The target is a DUF3572 family protein from Lichenihabitans, or possibly one domain of it. The site is a mostly helical surface that mixes small and hydrophobic side chains with a few polar and charged ones. The binder is a 112-residue nanobody, numbered sequentially along its chain rather than by an antibody scheme. All structures and outcomes here come from computation, and none has been checked by experiment.

Target sequence: MTKRPDMRPFATRSTAGPAALRLDAEALAATILTFLAADPDRLGDFLATSGITVDSIRDAAGQPGFATGILTFLASRDDLILELAAQERWRPEDLGTALVRLEGDRGWDGA

Starting nanobody: EVQLVESGGGLVQAGGSLRLSCVASGITISDSLLAWYRQPPGNERDWVATIYKERISYADSVKGRFTVSRDNAKNTLYLQMNSLEPEDTATYYCWDLWYDIWGQGTLVTVSS

Co-folded model of the target and the binder:
């Protein structure tokens, strides 16, 4: 059974799913970064994987690709997906779906 | 030069409240990732809360009792601590990720 079709007909719904999973890429990336920064090992893994150094992080944070980089990093880490979902009281599958959609749907606007 | 300076610590009875301030100079905190940490006596620093853009996250041990806020006009980060418990006794530090700098800390002592 796929996750999509088990729901009621897609006609009008009065309420939405978890508000956090309606975040755009920037808002979700900010949520992820605050989660990563709470643990030096998580943060270090992100920085190393992304090729960001302490000298470059301010400049990187100002670039259009920064949010995408954060999303991509979390999408590669199932262990962290589970931990963030637990912290935020999200279903892990909803977070995983959001990551794939926002990573894949991002129009690349700059370098 | 970039500096963070904490203040507002002191002695308070259990159940009480304190508000800590972290005043930044040399940077504009509105764009930074900022966090509060605490170091209980004889222990390692523990994460308390992080703010970045519109996202704030809290450690489970303080959720619902502590509130982070930011005043961009005063370039100041705040930690409002309510319903304080003796286990909250620690030196509280603010940290800025962009510059990887810490303040000097402010001591909070919660008596039973």
């Amino acid at each position: 059974m796929t996750k999509r079709p088990d729901m009621r007909p897609f006609a009008t719904r009065s309420t939405a799913g978890p508000a956090a999973l309606r975040l755009d890429a920037e808002a979700l990336a900010a949520t992820i970064l605050t989660f990563l920064a709470a643990d030096p090992d998580r943060l270090g893994d992100f920085l190393a994987t992304s090729g960001i150094t302490v000298d470059s992080i301010r400049d990187a944070a100002g670039q259009p690709g920064f949010a995408t980089g954060i999303l991509t990093f979390l999408a590669s880490r199932d262990d962290l997906i589970l931990e963030l979902a637990a912290q935020e009281r999200w279903r892990p599958e909803d977070l995983g779906t959001a990551l794939v959609r926002l990573e894949g749907d991002r129009g690349w606007d700059g370098a | 030069e970039v500096q963070l300076v904490e203040s507002g610590g002191g002695l308070v009875q259990a159940g009480g409240s304190l508000r800590l301030s972290c005043v930044a100079s040399g940077i504009t905190i509105s764009d930074s990732l900022l966090a509060w940490y605490r170091q209980p006596p004889g222990n390692e620093r523990d994460w308390v809360a992080t703010i970045y853009k519109e996202r704030i996250s809290y450690a489970d041990s303080v959720k619902g009792r502590f509130t982070v806020s930011r005043d961009n006009a005063k370039n100041t980060l705040y930690l409002q601590m309510n319903s304080l418990e003796p286990e909250d006794t620690a030196t509280y530090y603010c940290w800025d990720l962009w510059y990887d700098i810490w303040g000097q800390g402010t001591l909070v002592t919660v008596s039973s």

Below, target residues are always called "target", and all others belong to the binder. Initially, the binding loops CDR1 and CDR2 cover the stretch from target E26 to A37, with CDR2 also reaching target Q87 and E88. Framework residues Y37 and W47 meet target A37 and A38, and CDR3 lies against target L33, L43, I57, R58 and A61. Each variant is made from and compared with the incumbent, the best design so far.

What does L33I+L97T, in CDR1 and CDR3, do to the starting design?

Prediction: Computed binding drops sharply. In the incumbent, L33 rests on target L33 and A37, and L97 on target L43 and I57, but the variant cannot be placed reliably. Isoleucine branches closer to the backbone than leucine, and threonine is smaller and polar. Either could spoil these hydrophobic contacts.

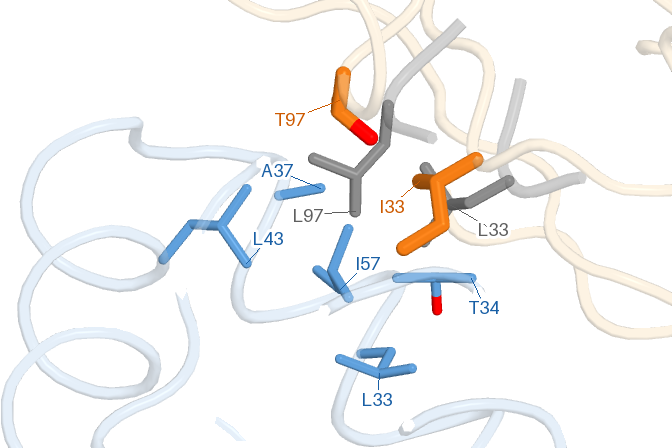
L33I+L97T near target L33, A37, L43 and I57, with old side chains gray, new ones orange and target residues blue. Dashes in these pictures mark polar contacts in a single prediction; some don't hold up in repeat predictions, and the text doesn't count them.

How does Y52H in CDR2 fare?

Prediction: This substitution is expected to hurt badly. Y52 lies against target A30 and L33, whereas histidine yields no dependable binding arrangement. Its smaller, more polar ring may cover this nonpolar patch poorly.

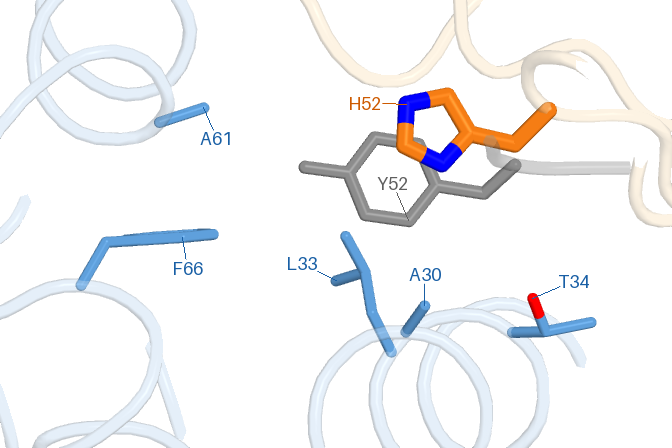
Y52H with target A30, L33 and T34.

What happens with Y52D?

Prediction: The variant is computed to be highly unfavorable, and its position on the target is again uncertain. Aspartate removes the ring and would bring a charge to target A30 and L33, which have no polar side chains to compensate for displaced water.

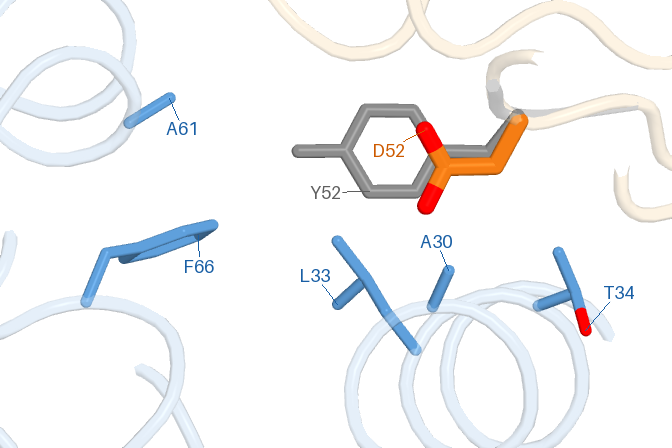
Y52D laid onto the earlier design's pose, near target A30, L33 and T34.

What is the effect of R55K in CDR2?

Prediction: The modelled interaction gets stronger. Like arginine, lysine lies along target A30, T31 and T34 and forms a salt bridge with target E88. The unchanged contacts do not explain the gain, though the slimmer tip may fit more easily. R55K is carried forward as the incumbent.

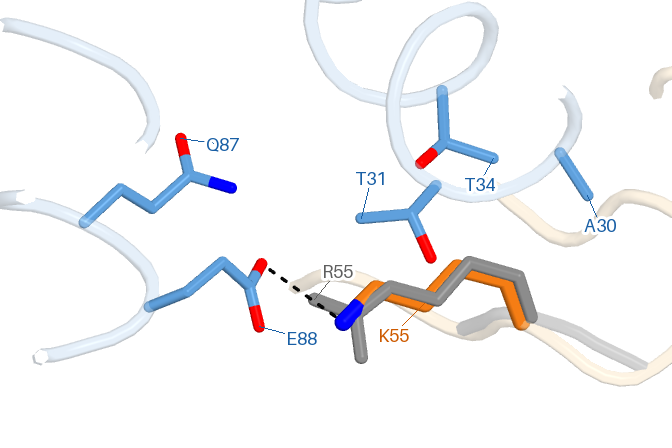
R55K with target A30, T31, T34 and E88.

How does the design respond to T50D in CDR2?

Prediction: The substitution is predicted to be severely damaging. T50 sits against target T34, and with aspartate no convincing complex emerges. Partly burying a negative charge where a neutral side chain fitted is a plausible cause.

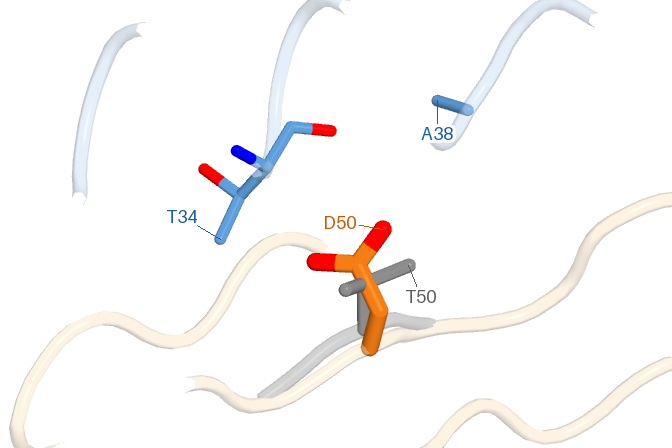
T50D laid onto the earlier design's pose, beside target T34 and A38.

What does K55Y do?

Prediction: Computed binding goes down. Tyrosine only grazes target A30, T31 and T34, and the salt bridge with target E88 is gone. A rigid ring probably follows this surface less well than a flexible chain does.

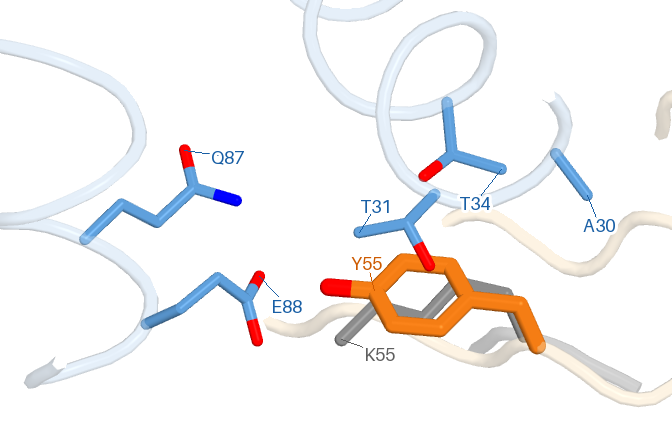
K55Y with target A30, T31, T34 and E88.

And K55L?

Prediction: Leucine is expected to hurt. It keeps contact with target A30 and T31 but loses target T34 and E88. The binder also shifts, and L97 leaves target L43. Nonpolar packing alone seems unable to replace lysine's reach and charge, so K55 stays.

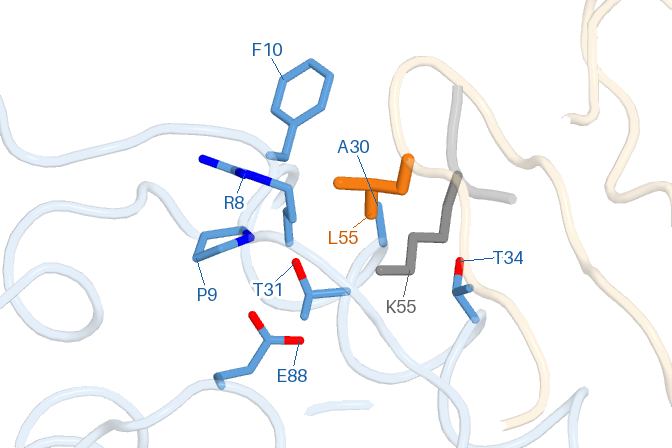
K55L with target A30, T31, T34 and E88.

How does Y52V compare with the incumbent?

Prediction: The modelled interaction gets much weaker. Valine still touches target A30 but, unlike tyrosine, falls short of target L33. This suggests that being hydrophobic is not enough at position 52, and that size and shape matter too.

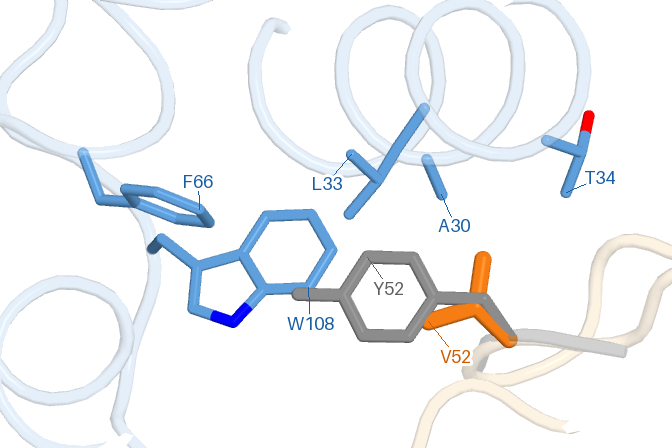
Y52V with target A30, L33 and F66.

What follows from K53R in CDR2?

Prediction: The substitution is predicted to be tolerated, with essentially no change. Lysine forms a salt bridge with target E26 and rests on target A30, while arginine only brushes both. Those close contacts therefore seem to contribute little. The incumbent keeps K53.

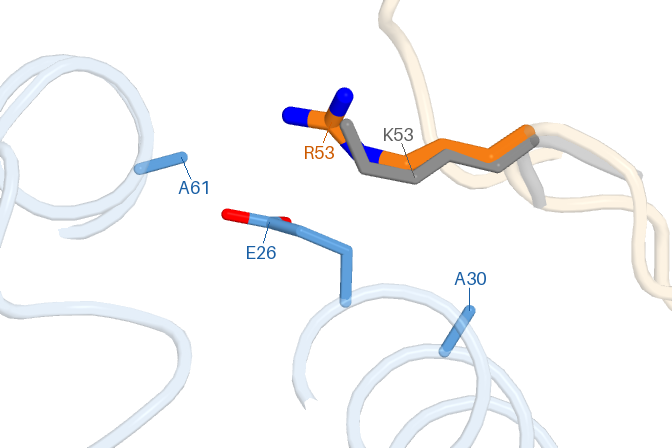
K53R with target E26 and A30.

What does the pair L33G+K55V do?

Prediction: Computed binding falls steeply. Glycine has no side chain to lay on target L33 and A37, and it makes no lasting contact. Valine keeps target A30, T31 and T34 but cannot pair with target E88. T50 and L97 now touch target A37, and L97 loses target I57. An emptied hydrophobic contact and a lost charge could both contribute, and their shares cannot be separated.

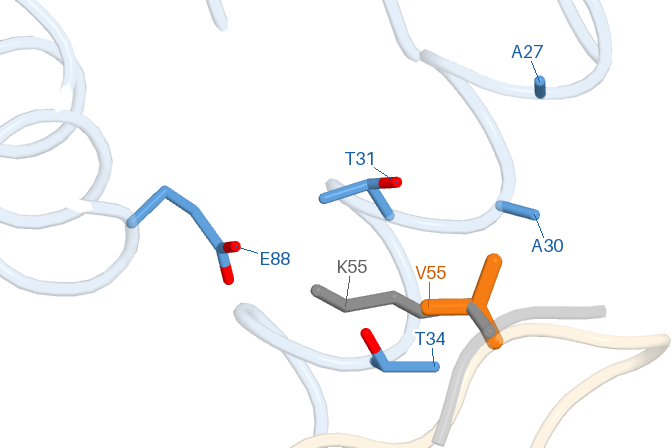
K55V, one of the two substitutions, with target A30, T31, T34 and E88.

How does Y99L in CDR3 fare?

Prediction: It is computed to be strongly unfavorable. Leucine still meets target R58, as tyrosine does, but its neighbors lose contacts: L97 with target I57, W98 its packing on target R58, and D100 with target V54. An aromatic ring, which can stack against arginine, may help seat the whole loop.

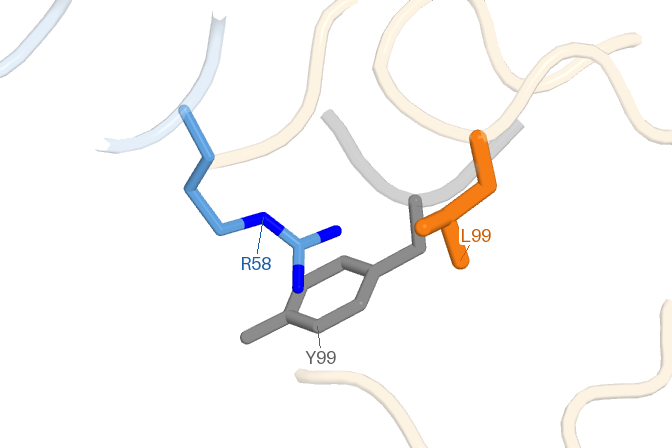
Y99L beside target R58.

What about Y99L+D100G?

Prediction: This pair is expected to hurt greatly. L99 and G100 only skim target R58 and V54, respectively, where Y99 and D100 are well in contact. Because Y99L alone already carries a large predicted cost, the variant says little about D100G, except that it does not rescue the leucine.

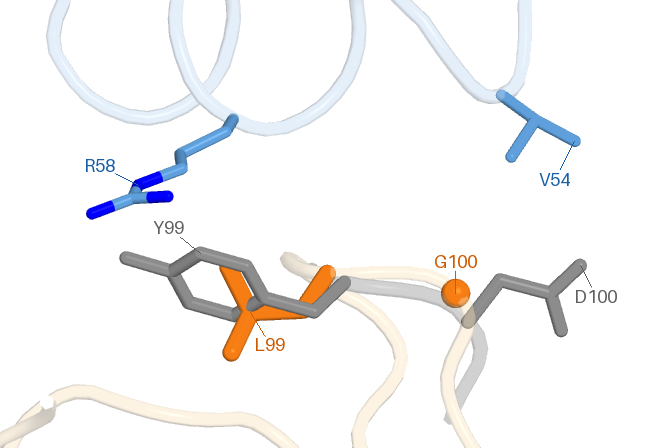
Y99L+D100G with target V54 and R58.

What is the effect of Y52W?

Prediction: The modelled interaction becomes far weaker. Tryptophan keeps target A30 and L33 and adds target F66, so the contacts do not account for the loss. The larger ring may fit awkwardly. With smaller replacements also faring poorly, the position appears to need something close to tyrosine's shape.

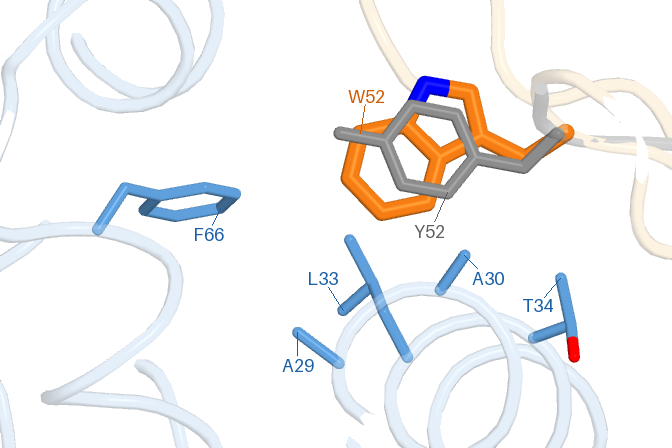
Y52W with target A30, L33 and F66.

How does S57N+Y99W, in CDR2 and CDR3, change things?

Prediction: The pair is predicted to be advantageous. In the incumbent, S57 hydrogen-bonds to target T34. N57 lies against that residue and hydrogen-bonds to both its backbone and target Q87, since an amide can serve two partners. W99 keeps an aromatic face on target R58.

Meanwhile, K55 gains target A27 but gives up target T34 and the salt bridge with target E88, and L97 loses target I57. Either substitution or both could supply the net gain. Both join R55K in the new incumbent.

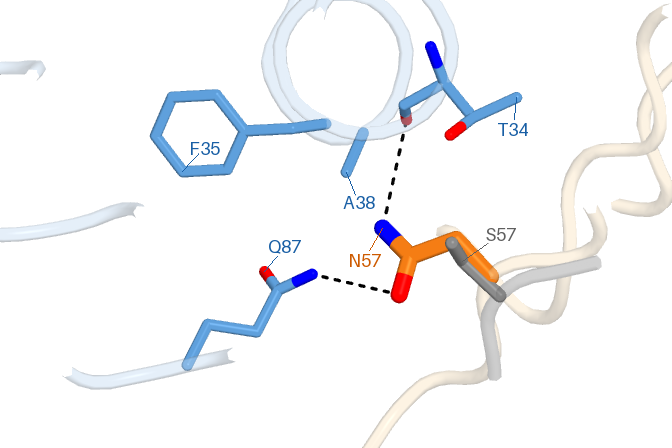
S57N, one of the two substitutions, with target T34, F35, A38 and Q87.

What does N57E+L97W do?

Prediction: The combination is computed to be very unfavorable, and no trustworthy complex is found. Glutamate lacks the side-chain hydrogen-bond donor that N57 can offer target T34 and Q87. Tryptophan may be too bulky where L97 meets target L43. Either could be responsible.

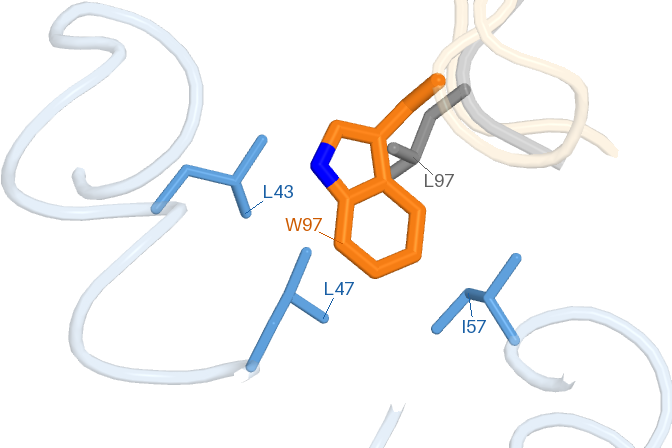
L97W, one of the two substitutions, laid onto the earlier design's pose near target L43, L47 and I57.

How does the design respond to K53D?

Prediction: Computed binding goes down. In this incumbent, K53 rests on target A30 without a salt bridge, and aspartate hardly reaches that alanine. Since arginine is tolerated with similarly faint contact, the likelier problem is a negative charge near target E26.

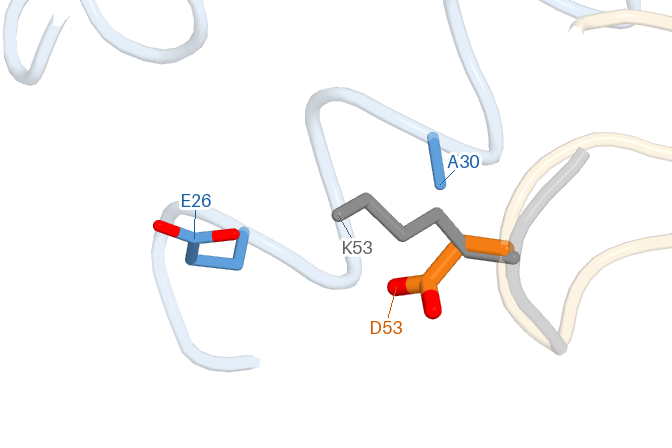
K53D with target E26 and A30.

What happens with L33V+N57S?

Prediction: The modelled interaction gets weaker. The shorter V33 holds target L33 but loses target A37. S57 keeps a hydrogen bond to target T34 but loses the packing there and the bond to target Q87. K55 trades target A27 for T34, and the salt bridges from K53 to target E26 and from K55 to target E88 return. Those ion pairs apparently do not offset the losses, which cannot be assigned to one substitution.

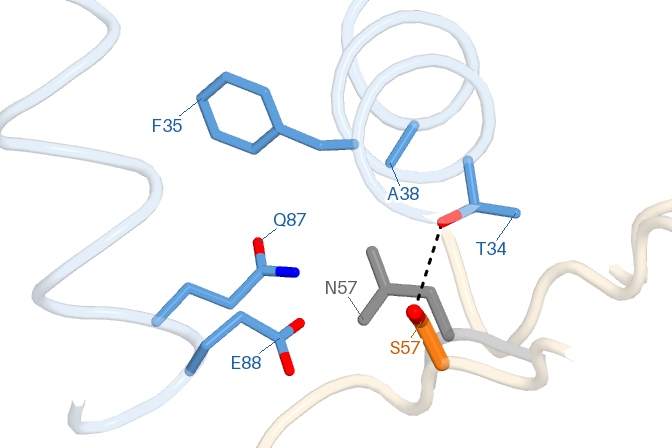
N57S, one of the two substitutions, with target T34, Q87 and E88.

How does L97Q fare?

Prediction: It is predicted to be highly damaging. L97 nestles against target L43, whereas the glutamine variant finds no reliable placement. Glutamine is similar in size to leucine, so its polar amide on a hydrophobic patch is the probable cause. The incumbent stands.

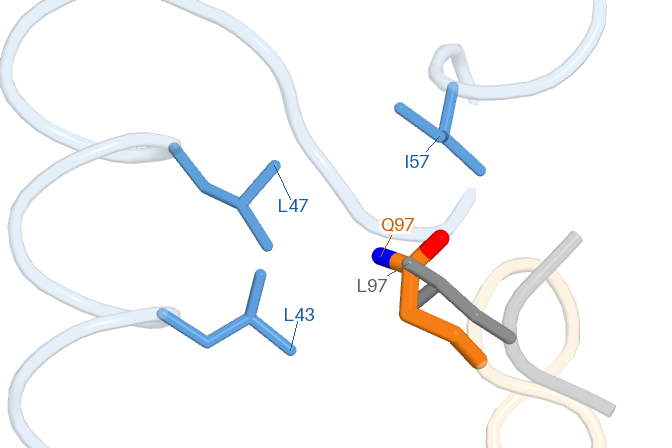
L97Q laid onto the earlier design's pose, near target L43, L47 and I57.

The best design overall carries R55K+S57N+Y99W. Its computed binding is far better than that of the starting design, and its interface is modelled with confidence.

Final nanobody: EVQLVESGGGLVQAGGSLRLSCVASGITISDSLLAWYRQPPGNERDWVATIYKEKINYADSVKGRFTVSRDNAKNTLYLQMNSLEPEDTATYYCWDLWWDIWGQGTLVTVSS

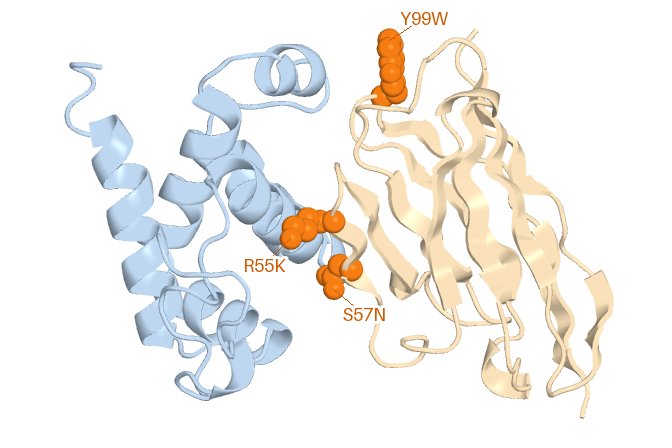
The whole final complex, with the target pale blue, the binder pale orange and the side chains that differ from the start as orange spheres.

Against this target, the predictions favor closely fitted hydrophobic side chains at the core. Y52 covers target A30 and L33, and smaller, larger and charged replacements all do much worse. L97 suits target L43, where a polar amide is best avoided. L33 spans target L33 and A37, although its alternatives appear only in paired substitutions. Beside target R58, the predictions favor an aromatic residue at position 99, tyrosine or tryptophan, over leucine.

Around that core, they favor a slim, flexible, positive K55 along target A27, A30 and T31, and a neutral hydrogen-bonding residue at position 57, with asparagine linking target T34 and Q87 in the best design. Position 53 accepts lysine or arginine, while aspartate is disfavored there and at positions 50 and 52. Y37, W47, W95 and W98 also carry the modelled interface, with W98 touching target I57, R58, A61 and F66, but no variant tests them. Throughout, the predictions favor good fit over simply adding contacts or salt bridges.